Shaping a minibinder against a YaeQ family protein

The surface covered by the binder lay mostly on the β-strands of the target, a YaeQ family protein from Gammaproteobacteria. It presented a tryptophan, a tyrosine and a loop methionine among polar and acidic side chains. Every structure and outcome here was computed, so each change in binding is a prediction rather than a measurement.

Target sequence: MAIKATIYKATIQLSDMDRNYYQTLSLTIAQHPSETDRRMMVRILAYILNAEDNLQFTKGLSEDDEPEIWLKDYSDVIKLWVDLGQIDEKRIKKGCSRGQQMRLYSYGSSVDIWWSKIKNKLSAFSNLSVIKINEETCEQLVTLVDRTMELQCSIDSGQIWLGNNETTVHIEPEVLLEQGNH

Starting binder, 73 residues: NEAKYLPLLPHLKGLGQMYLVKGEKEALKAAKNILKNYDLDEVEEFVKKNKDFFTDEQYDAMIKMIEILKKEQ

Here is the predicted structure of the unmutated complex.
């Protein structure tokens, strides 16, 4: 069954002073009919925070065996596996097993409840990072949605400023677990 | 009004740093895009009022780029 995605375009002028990475990102984002604007914007944020040559969005919600975003080397080794949301331990284990590093961006009004239930199960994964994006930030990110987004993003000392010419969202991701690197 | 320019401030710092790391040509291209809908005299005044947000080097770079862009208008 073919499900028709909505296509968004984003041009992002990225100045990441923490990584000394400066690039214009030109993204084509396919939004699955079941993907909310909130999830799509967190997905874009996750891309920005991990931006590097050869970083790719995948089939995402259309394919259970792929992350949302990955970085592969030329040997097809998955260097980075990025997932989104309040996923279960089985999914986290898959990402940690398949990627050299796994980063999970979690959000939503019940994220703290989810974290309290799962956190004690995750201490054994030496290559996992879990990052929370708070609810207010998610609500502000949705205000940036447009079919063609022209955005600026500056990152300095862990502070992220992502916006357009009308609105800038100040983002302070909360690190819930830091077991990986890079 | 100052509220109009406050969201721009982190991006101005980023442009200043880009000048120092990537050079004038690349930074000017980014600056032109980011500042295309702003009054450059007002942006320059705002940068001067908020000099402490920048390192001396970032500030000098940002002022220089604004002056270059003003001449291209």
């Amino acid at each position: 069954m073919a499900i028709k995605a909505t296509i968004y375009k984003a041009t992002i002028q990225l100045s990441d002073m923490d990584r000394n990475y400066y690039q214009t990102l030109s993204l084509t984002i396919a939004q699955h009919p079941s993907e909310t604007d909130r999830r799509m914007m967190v997905r874009i944020l996750a891309y920005i925070l991990n931006a590097e040559d050869n970083l790719q969005f995948t089939k995402g919600l259309s394919e259970d065996d792929e992350p949302e975003i990955w970085l592969k080397d030329y040997s097809d080794v998955i260097k980075l596996w990025v997932d989104l949301g309040q996923i279960d331990e089985k999914r986290i284990k898959k990402g940690c097993s398949r990627g050299q590093q796994m980063r999970l961006y979690s959000y939503g009004s019940s994220v703290d409840i989810w974290w309290s239930k799962i956190k004690n199960k995750l201490s054994a994964f030496s290559n996992l990072s879990v990052i929370k994006i708070n609810e207010e930030t998610c609500e502000q990110l949705v205000t940036l949605v447009d079919r063609t987004m022209e955005l600026q993003c500056s990152i300095d000392s862990g502070q992220i400023w992502l916006g357009n010419n009308e609105t800038t969202v100040h983002i302070e991701p909360e690190v819930l677990l830091e077991q990986g690197n890079h | 009004n100052e509220a109009k320019y406050l969201p721009l401030l982190p991006h101005l710092k980023g442009l200043g740093q880009m000048y120092l790391v990537k050079g004038e040509k690349e930074a000017l291209k980014a600056a032109k895009n980011i500042l295309k809908n702003y009054d450059l005299d007002e942006v320059e005044e705002f940068v001067k009022k908020n000099k402490d947000f920048f390192t001396d080097e970032q500030y000098d770079a940002m002022i220089k780029m604004i002056e270059i862009l003003k001449k291209e208008q």

Helix 1 of the binder supplied most of the starting interface. Its P10 and H11 both lay against target W161 and formed hydrogen bonds with target S154, P10 through its backbone. Further along, binder K13 paired with target D156, binder K13 and Q17 touched target M17, and binder Q17, M18, V21 and K22 gathered around target Y22. From helix 2, A30 met target Q13, while I34 spanned target Q13 and Q152. In the following loop, binder K36 formed a salt bridge with target E150.

Each variant was built on, and compared with, the best design so far, called the reference. Mutations always refer to the binder.

1. The first variant combined K13E, V21M, I34R and N37H, and it underperformed the starting design by a wide margin in silico. No reliable bound arrangement emerged, so only the old contacts offered clues. K13E put a negative charge where lysine had paired with target D156, and I34R put a long, charged side chain where isoleucine had rested on target Q13 and Q152. Either could have been costly, but their effects could not be separated from those of V21M beside target Y22 or N37H near target N165. The starting design remained the reference.

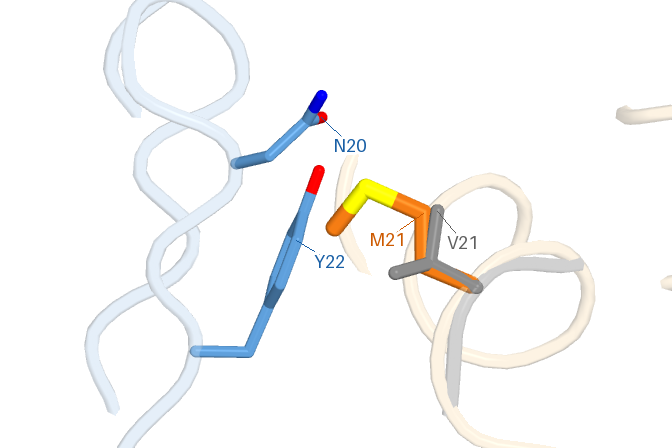
V21M, laid onto the earlier design's pose near target N20 and Y22, with the old side chain in gray, the new one in orange and target residues in blue. These views use one predicted model apiece and draw its polar contacts as dashes; the discussion ignores those that don't recur across predictions.

2. N33V, in helix 2, outperformed the reference in silico. The asparagine had only grazed target Q13, whereas valine settled against it. Glutamine has a polar tip, but its methylene groups offer a surface for a small nonpolar neighbour, which probably explained the gain. N33V was carried forward.

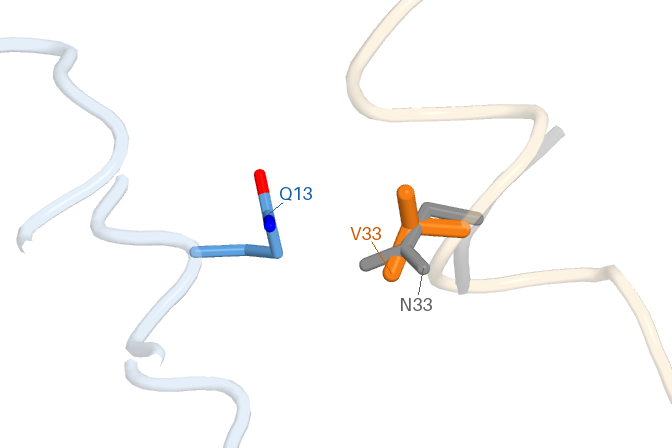
N33V beside target Q13.

3. With I34S, also in helix 2, the design underperformed in silico. Isoleucine had bridged target Q13 and Q152, and the shorter, polar serine scarcely reached either. The position appeared to need enough hydrocarbon to cover both glutamines, and I34 stayed.

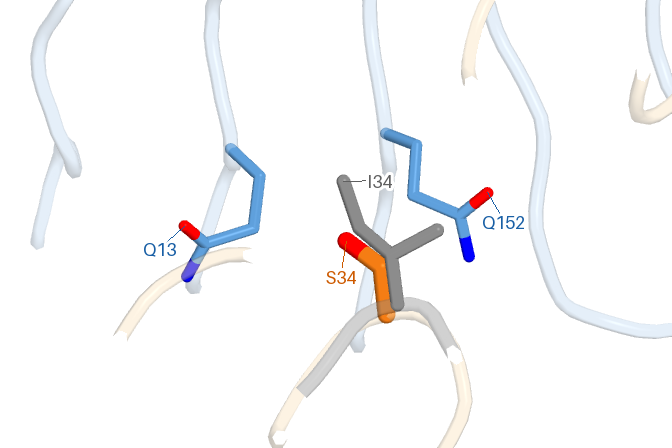
I34S with target Q13 and Q152.

4. A30L enlarged a side chain one turn earlier in helix 2, and it underperformed the reference in silico. Alanine had made only light contact with target Q13 in the reference, and leucine pressed against it. However, binder V33 and I34 both lost their packing on that glutamine, and the backbone of binder P10 lost its hydrogen bond to target S154. The added bulk seemed to gain a local contact at the expense of the wider fit, so alanine was retained.

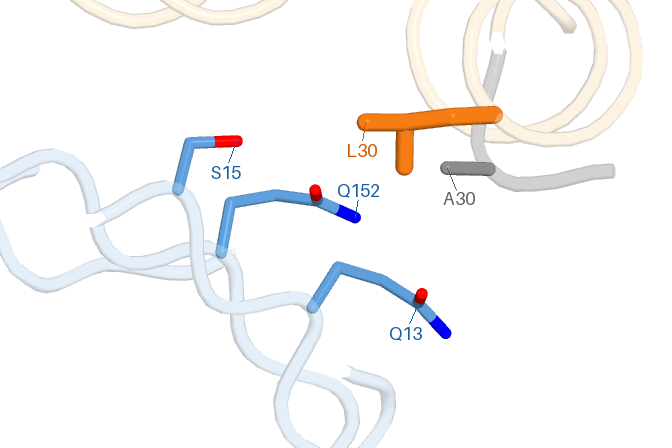
A30L near target Q13, S15 and Q152.

5. The helix 1 mutation M18Q outperformed the reference in silico. Glutamine lay against target Y22 as methionine had, while binder Q17 ceased to pack on that ring. These contacts did not explain the improvement, although an amide may have suited the partly polar surroundings of the tyrosine. M18Q joined N33V in the reference.

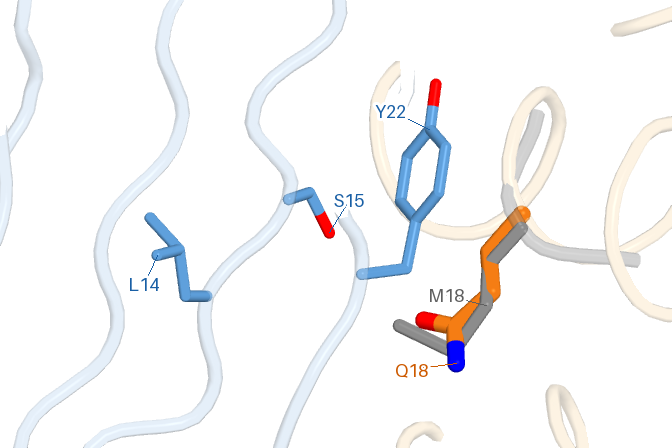
M18Q with target L14, S15 and Y22.

6. K22Q, further along helix 1, performed about the same as the reference in silico. Both lysine and glutamine rested against target Y22 and formed a hydrogen bond with its backbone. The positive charge therefore seemed dispensable when another long polar side chain could do the same work. The mutation was not adopted.

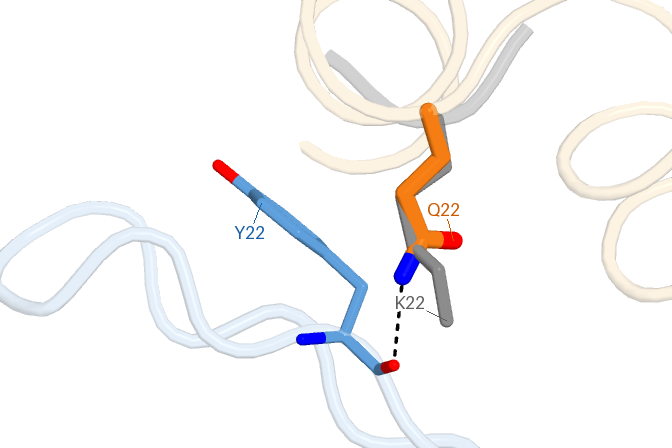
K22Q beside target Y22.

7. Q18I underperformed the reference severely in silico. Isoleucine still touched target Y22, but the binder shifted its position on the target. Methionine and glutamine are both flexible and unbranched near the backbone, whereas isoleucine branches at its β-carbon. That shape may have been hard to accommodate, a likelier cause than nonpolar character alone, since methionine is also nonpolar. Q18 was kept.

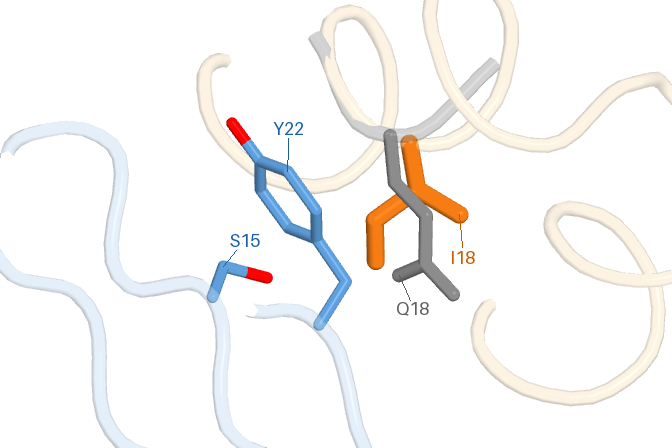
Q18I with target S15 and Y22.

8. A variant carrying P10G, Q17R, A30L and V33I greatly underperformed in silico. It could not be placed on the target with confidence. Glycine removed the proline ring that had lain on target W161, arginine added length and charge beside target M17, and the helix 2 mutations both added bulk near target Q13. A30L had already been unfavorable alone, but its share of this larger loss was unknown. None of these mutations was retained.

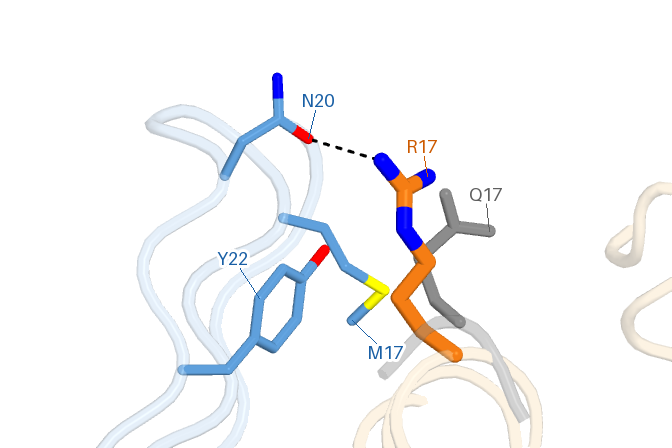
Q17R near target M17, N20 and Y22.

9. K36R, in the loop after helix 2, roughly matched the reference in silico. Arginine preserved the salt bridge that lysine had made with target E150. Either positive side chain apparently served this acidic partner, and the reference kept its lysine.

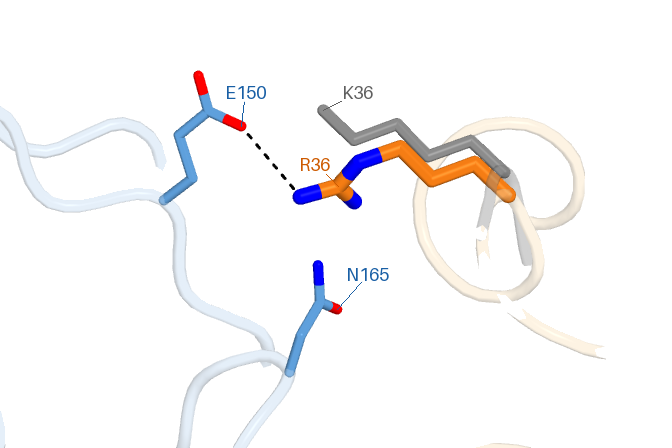
K36R with target E150 and N165.

10. H11F, in helix 1, outperformed the reference in silico. Histidine had contacted target Q152, C153 and W161 and formed a hydrogen bond with target S154. Phenylalanine gave up that bond but kept the other contacts, and it also packed against target S154 and T168. Broader coverage of the strands by a larger, nonpolar ring probably outweighed the lost polar interaction. H11F was carried forward with M18Q and N33V.

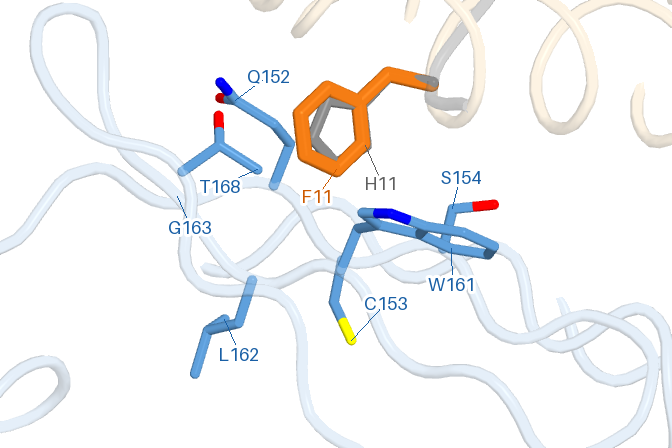
H11F among target Q152, C153, S154, W161 and T168.

11. Together, P7Q, P10L, F11D and K13V underperformed heavily in silico, and no dependable complex was predicted. Aspartate replaced the aromatic ring beside target W161 with a charge that would be costly to bury, and valine could not maintain the salt bridge to target D156. Binder P10 had also lain on the tryptophan, while binder P7 had only brushed target T168. With several plausible causes, no single mutation could be blamed, and the reference was unchanged.

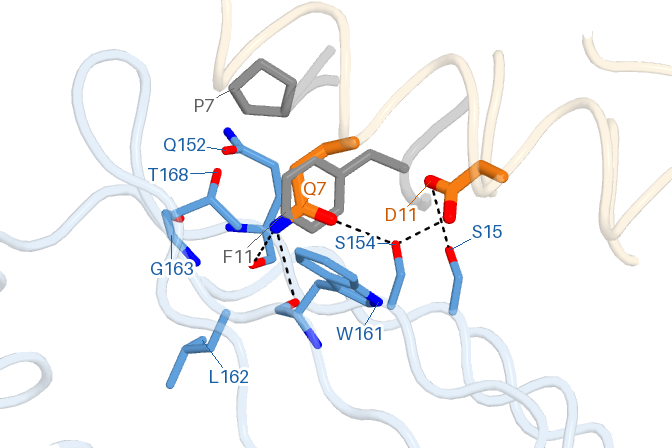
F11D and P7Q near target Q152, S154, W161 and T168.

12. The combination of P10T, F11G, I34T and K36R also underperformed by a large margin in silico. Its placement on the target was uncertain. F11G removed the ring that had covered the strands, P10T altered the neighbouring contact with target W161, and I34T put a smaller, more polar group by target Q13 and Q152. Because K36R had been neutral alone, lost packing at the other positions seemed the likelier cause. The variant was discarded.

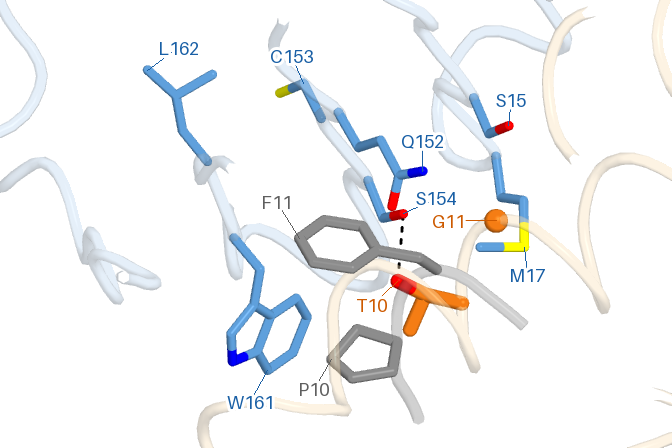
F11G and P10T with target Q152, C153, S154 and W161.

13. P7G, Q18N, K22I and I34M, introduced together, strongly underperformed the reference in silico. Some contacts were gained: binder G7 made a backbone hydrogen bond to target T168, and binder F11 reached target L162 and G163. Binder N18 and I22 both still touched target Y22, but isoleucine lacked the lysine's hydrogen bond to the tyrosine backbone. Binder M34 held target Q152 and let go of target Q13. These losses may have outweighed the gains, though the individual effects were unresolved. Nothing was carried forward.

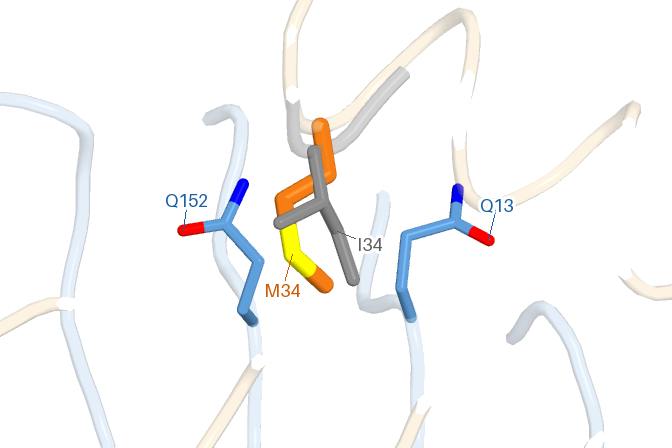
I34M with target Q13 and Q152.

14. K22Q, now made in the reference containing F11, came out about level in silico. Glutamine again reproduced both the packing on target Y22 and the hydrogen bond to its backbone. A neutral result in a second background supported the view that charge mattered little here. K22 remained.

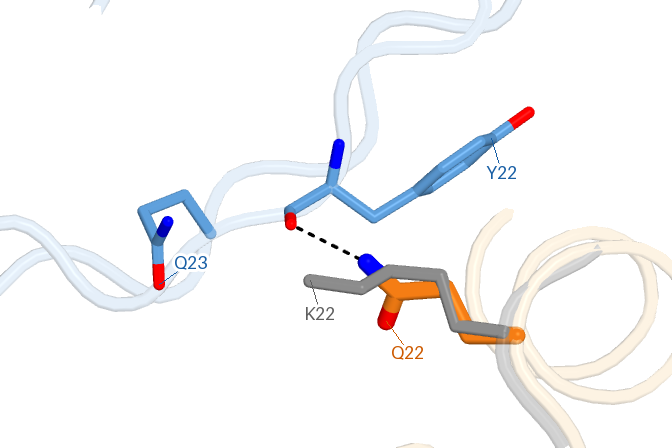
K22Q near target Y22 and Q23.

15. A variant with P7A, K29E, E42K and F46T outperformed the reference in silico. Alanine at position 7 only skimmed target T168, as proline had. Position 29 in helix 2 and positions 42 and 46 in helix 3 had no persistent contact with the target before or after, so the contacts did not account for the gain. An effect on the binder's own fold was possible, since alanine generally suits a helix better than proline, but no mutation was tested alone. All four entered the reference.

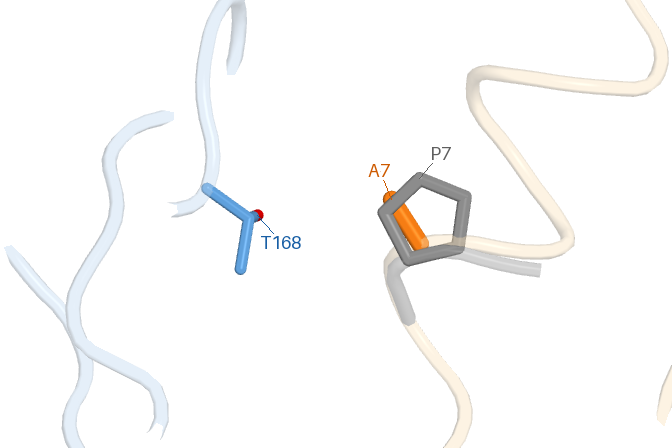
P7A near target T168.

16. The loop mutation Y38F performed on a par with the reference in silico. With or without its hydroxyl group, the ring made only glancing contact with target N165. The hydroxyl appeared to contribute little at this edge of the interface, and tyrosine was kept.

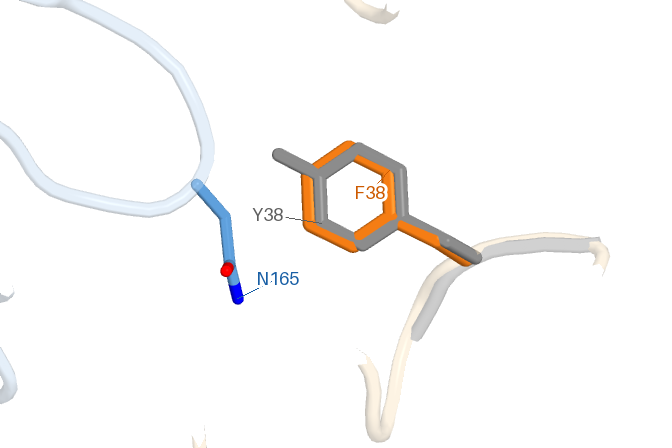
Y38F beside target N165.

17. G14Y, in the middle of helix 1, drastically underperformed in silico. Glycine had sat close to target S15, M17, Y22 and S154, touching each lightly, and with tyrosine no convincing bound position was found. The absence of a side chain probably allowed the helix to lie close to the strands, leaving no room for a large ring. Light contact thus did not necessarily signal a space to fill. G14 stayed.

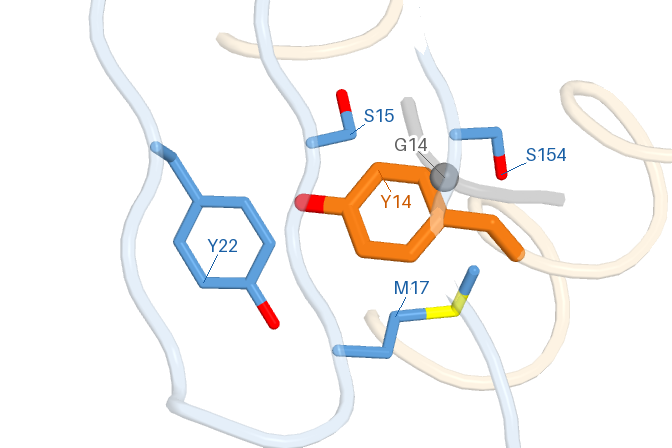
G14Y among target S15, M17, Y22 and S154.

18. I34F underperformed the reference in silico. Phenylalanine kept the contact with target Q152 but lost that with target Q13, and the salt bridge between binder K36 and target E150 disappeared. New packing of binder V21 on target N20 and a backbone hydrogen bond from binder A30 to target Q13 apparently did not compensate. Taken with I34S, this suggested that the site favored the intermediate size and shape of isoleucine, which was retained.

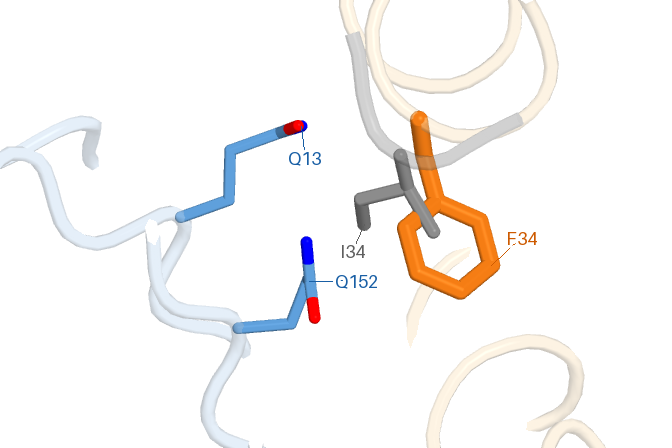
I34F with target Q13 and Q152.

The best design overall was variant 15, which carried P7A, H11F, M18Q, K29E, N33V, E42K and F46T. It far outperformed the starting design in silico, and its interface was predicted with confidence.

Final sequence: NEAKYLALLPFLKGLGQQYLVKGEKEALEAAKVILKNYDLDKVEETVKKNKDFFTDEQYDAMIKMIEILKKEQ

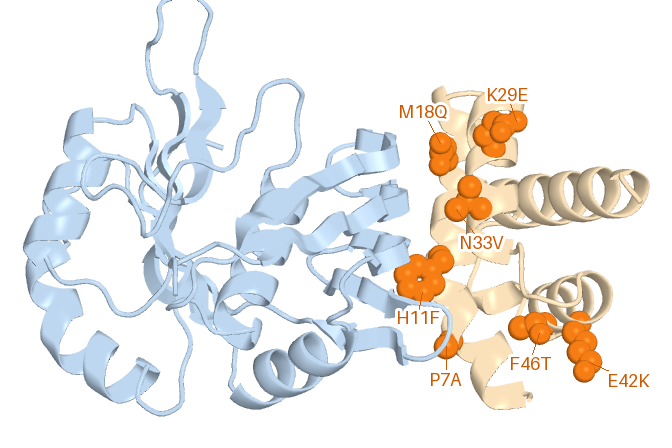
The whole final complex, with the target in pale blue, the binder in pale orange and the side chains that differ from the start as orange spheres.

For this target, the predictions favored a helix lying close to the strands, with a nonpolar aromatic ring at binder position 11 covering target Q152, C153, S154, W161 and T168. Beside it, binder P10 supplied packing on the tryptophan and a backbone hydrogen bond to the serine. Around target Y22, they favored glutamine at binder position 18, accompanied by V21 and a long hydrogen-bond donor, lysine or glutamine, at 22. Binder K13 and Q17 covered target M17. On helix 2, the preferred side chains were aliphatic and moderate in size, with valine at 33 against target Q13 and isoleucine at 34 across target Q13 and Q152.

Positive residues at binder positions 13 and 36 complemented target D156 and E150, with lysine and arginine about equal at 36. Binder positions 10, 13, 17 and 21 were changed only in combinations, so their individual requirements remained less certain. The predictions disfavored a large ring in place of binder G14, β-branched isoleucine at 18, the bulk of leucine at 30, and either a small polar or a large aromatic side chain at 34.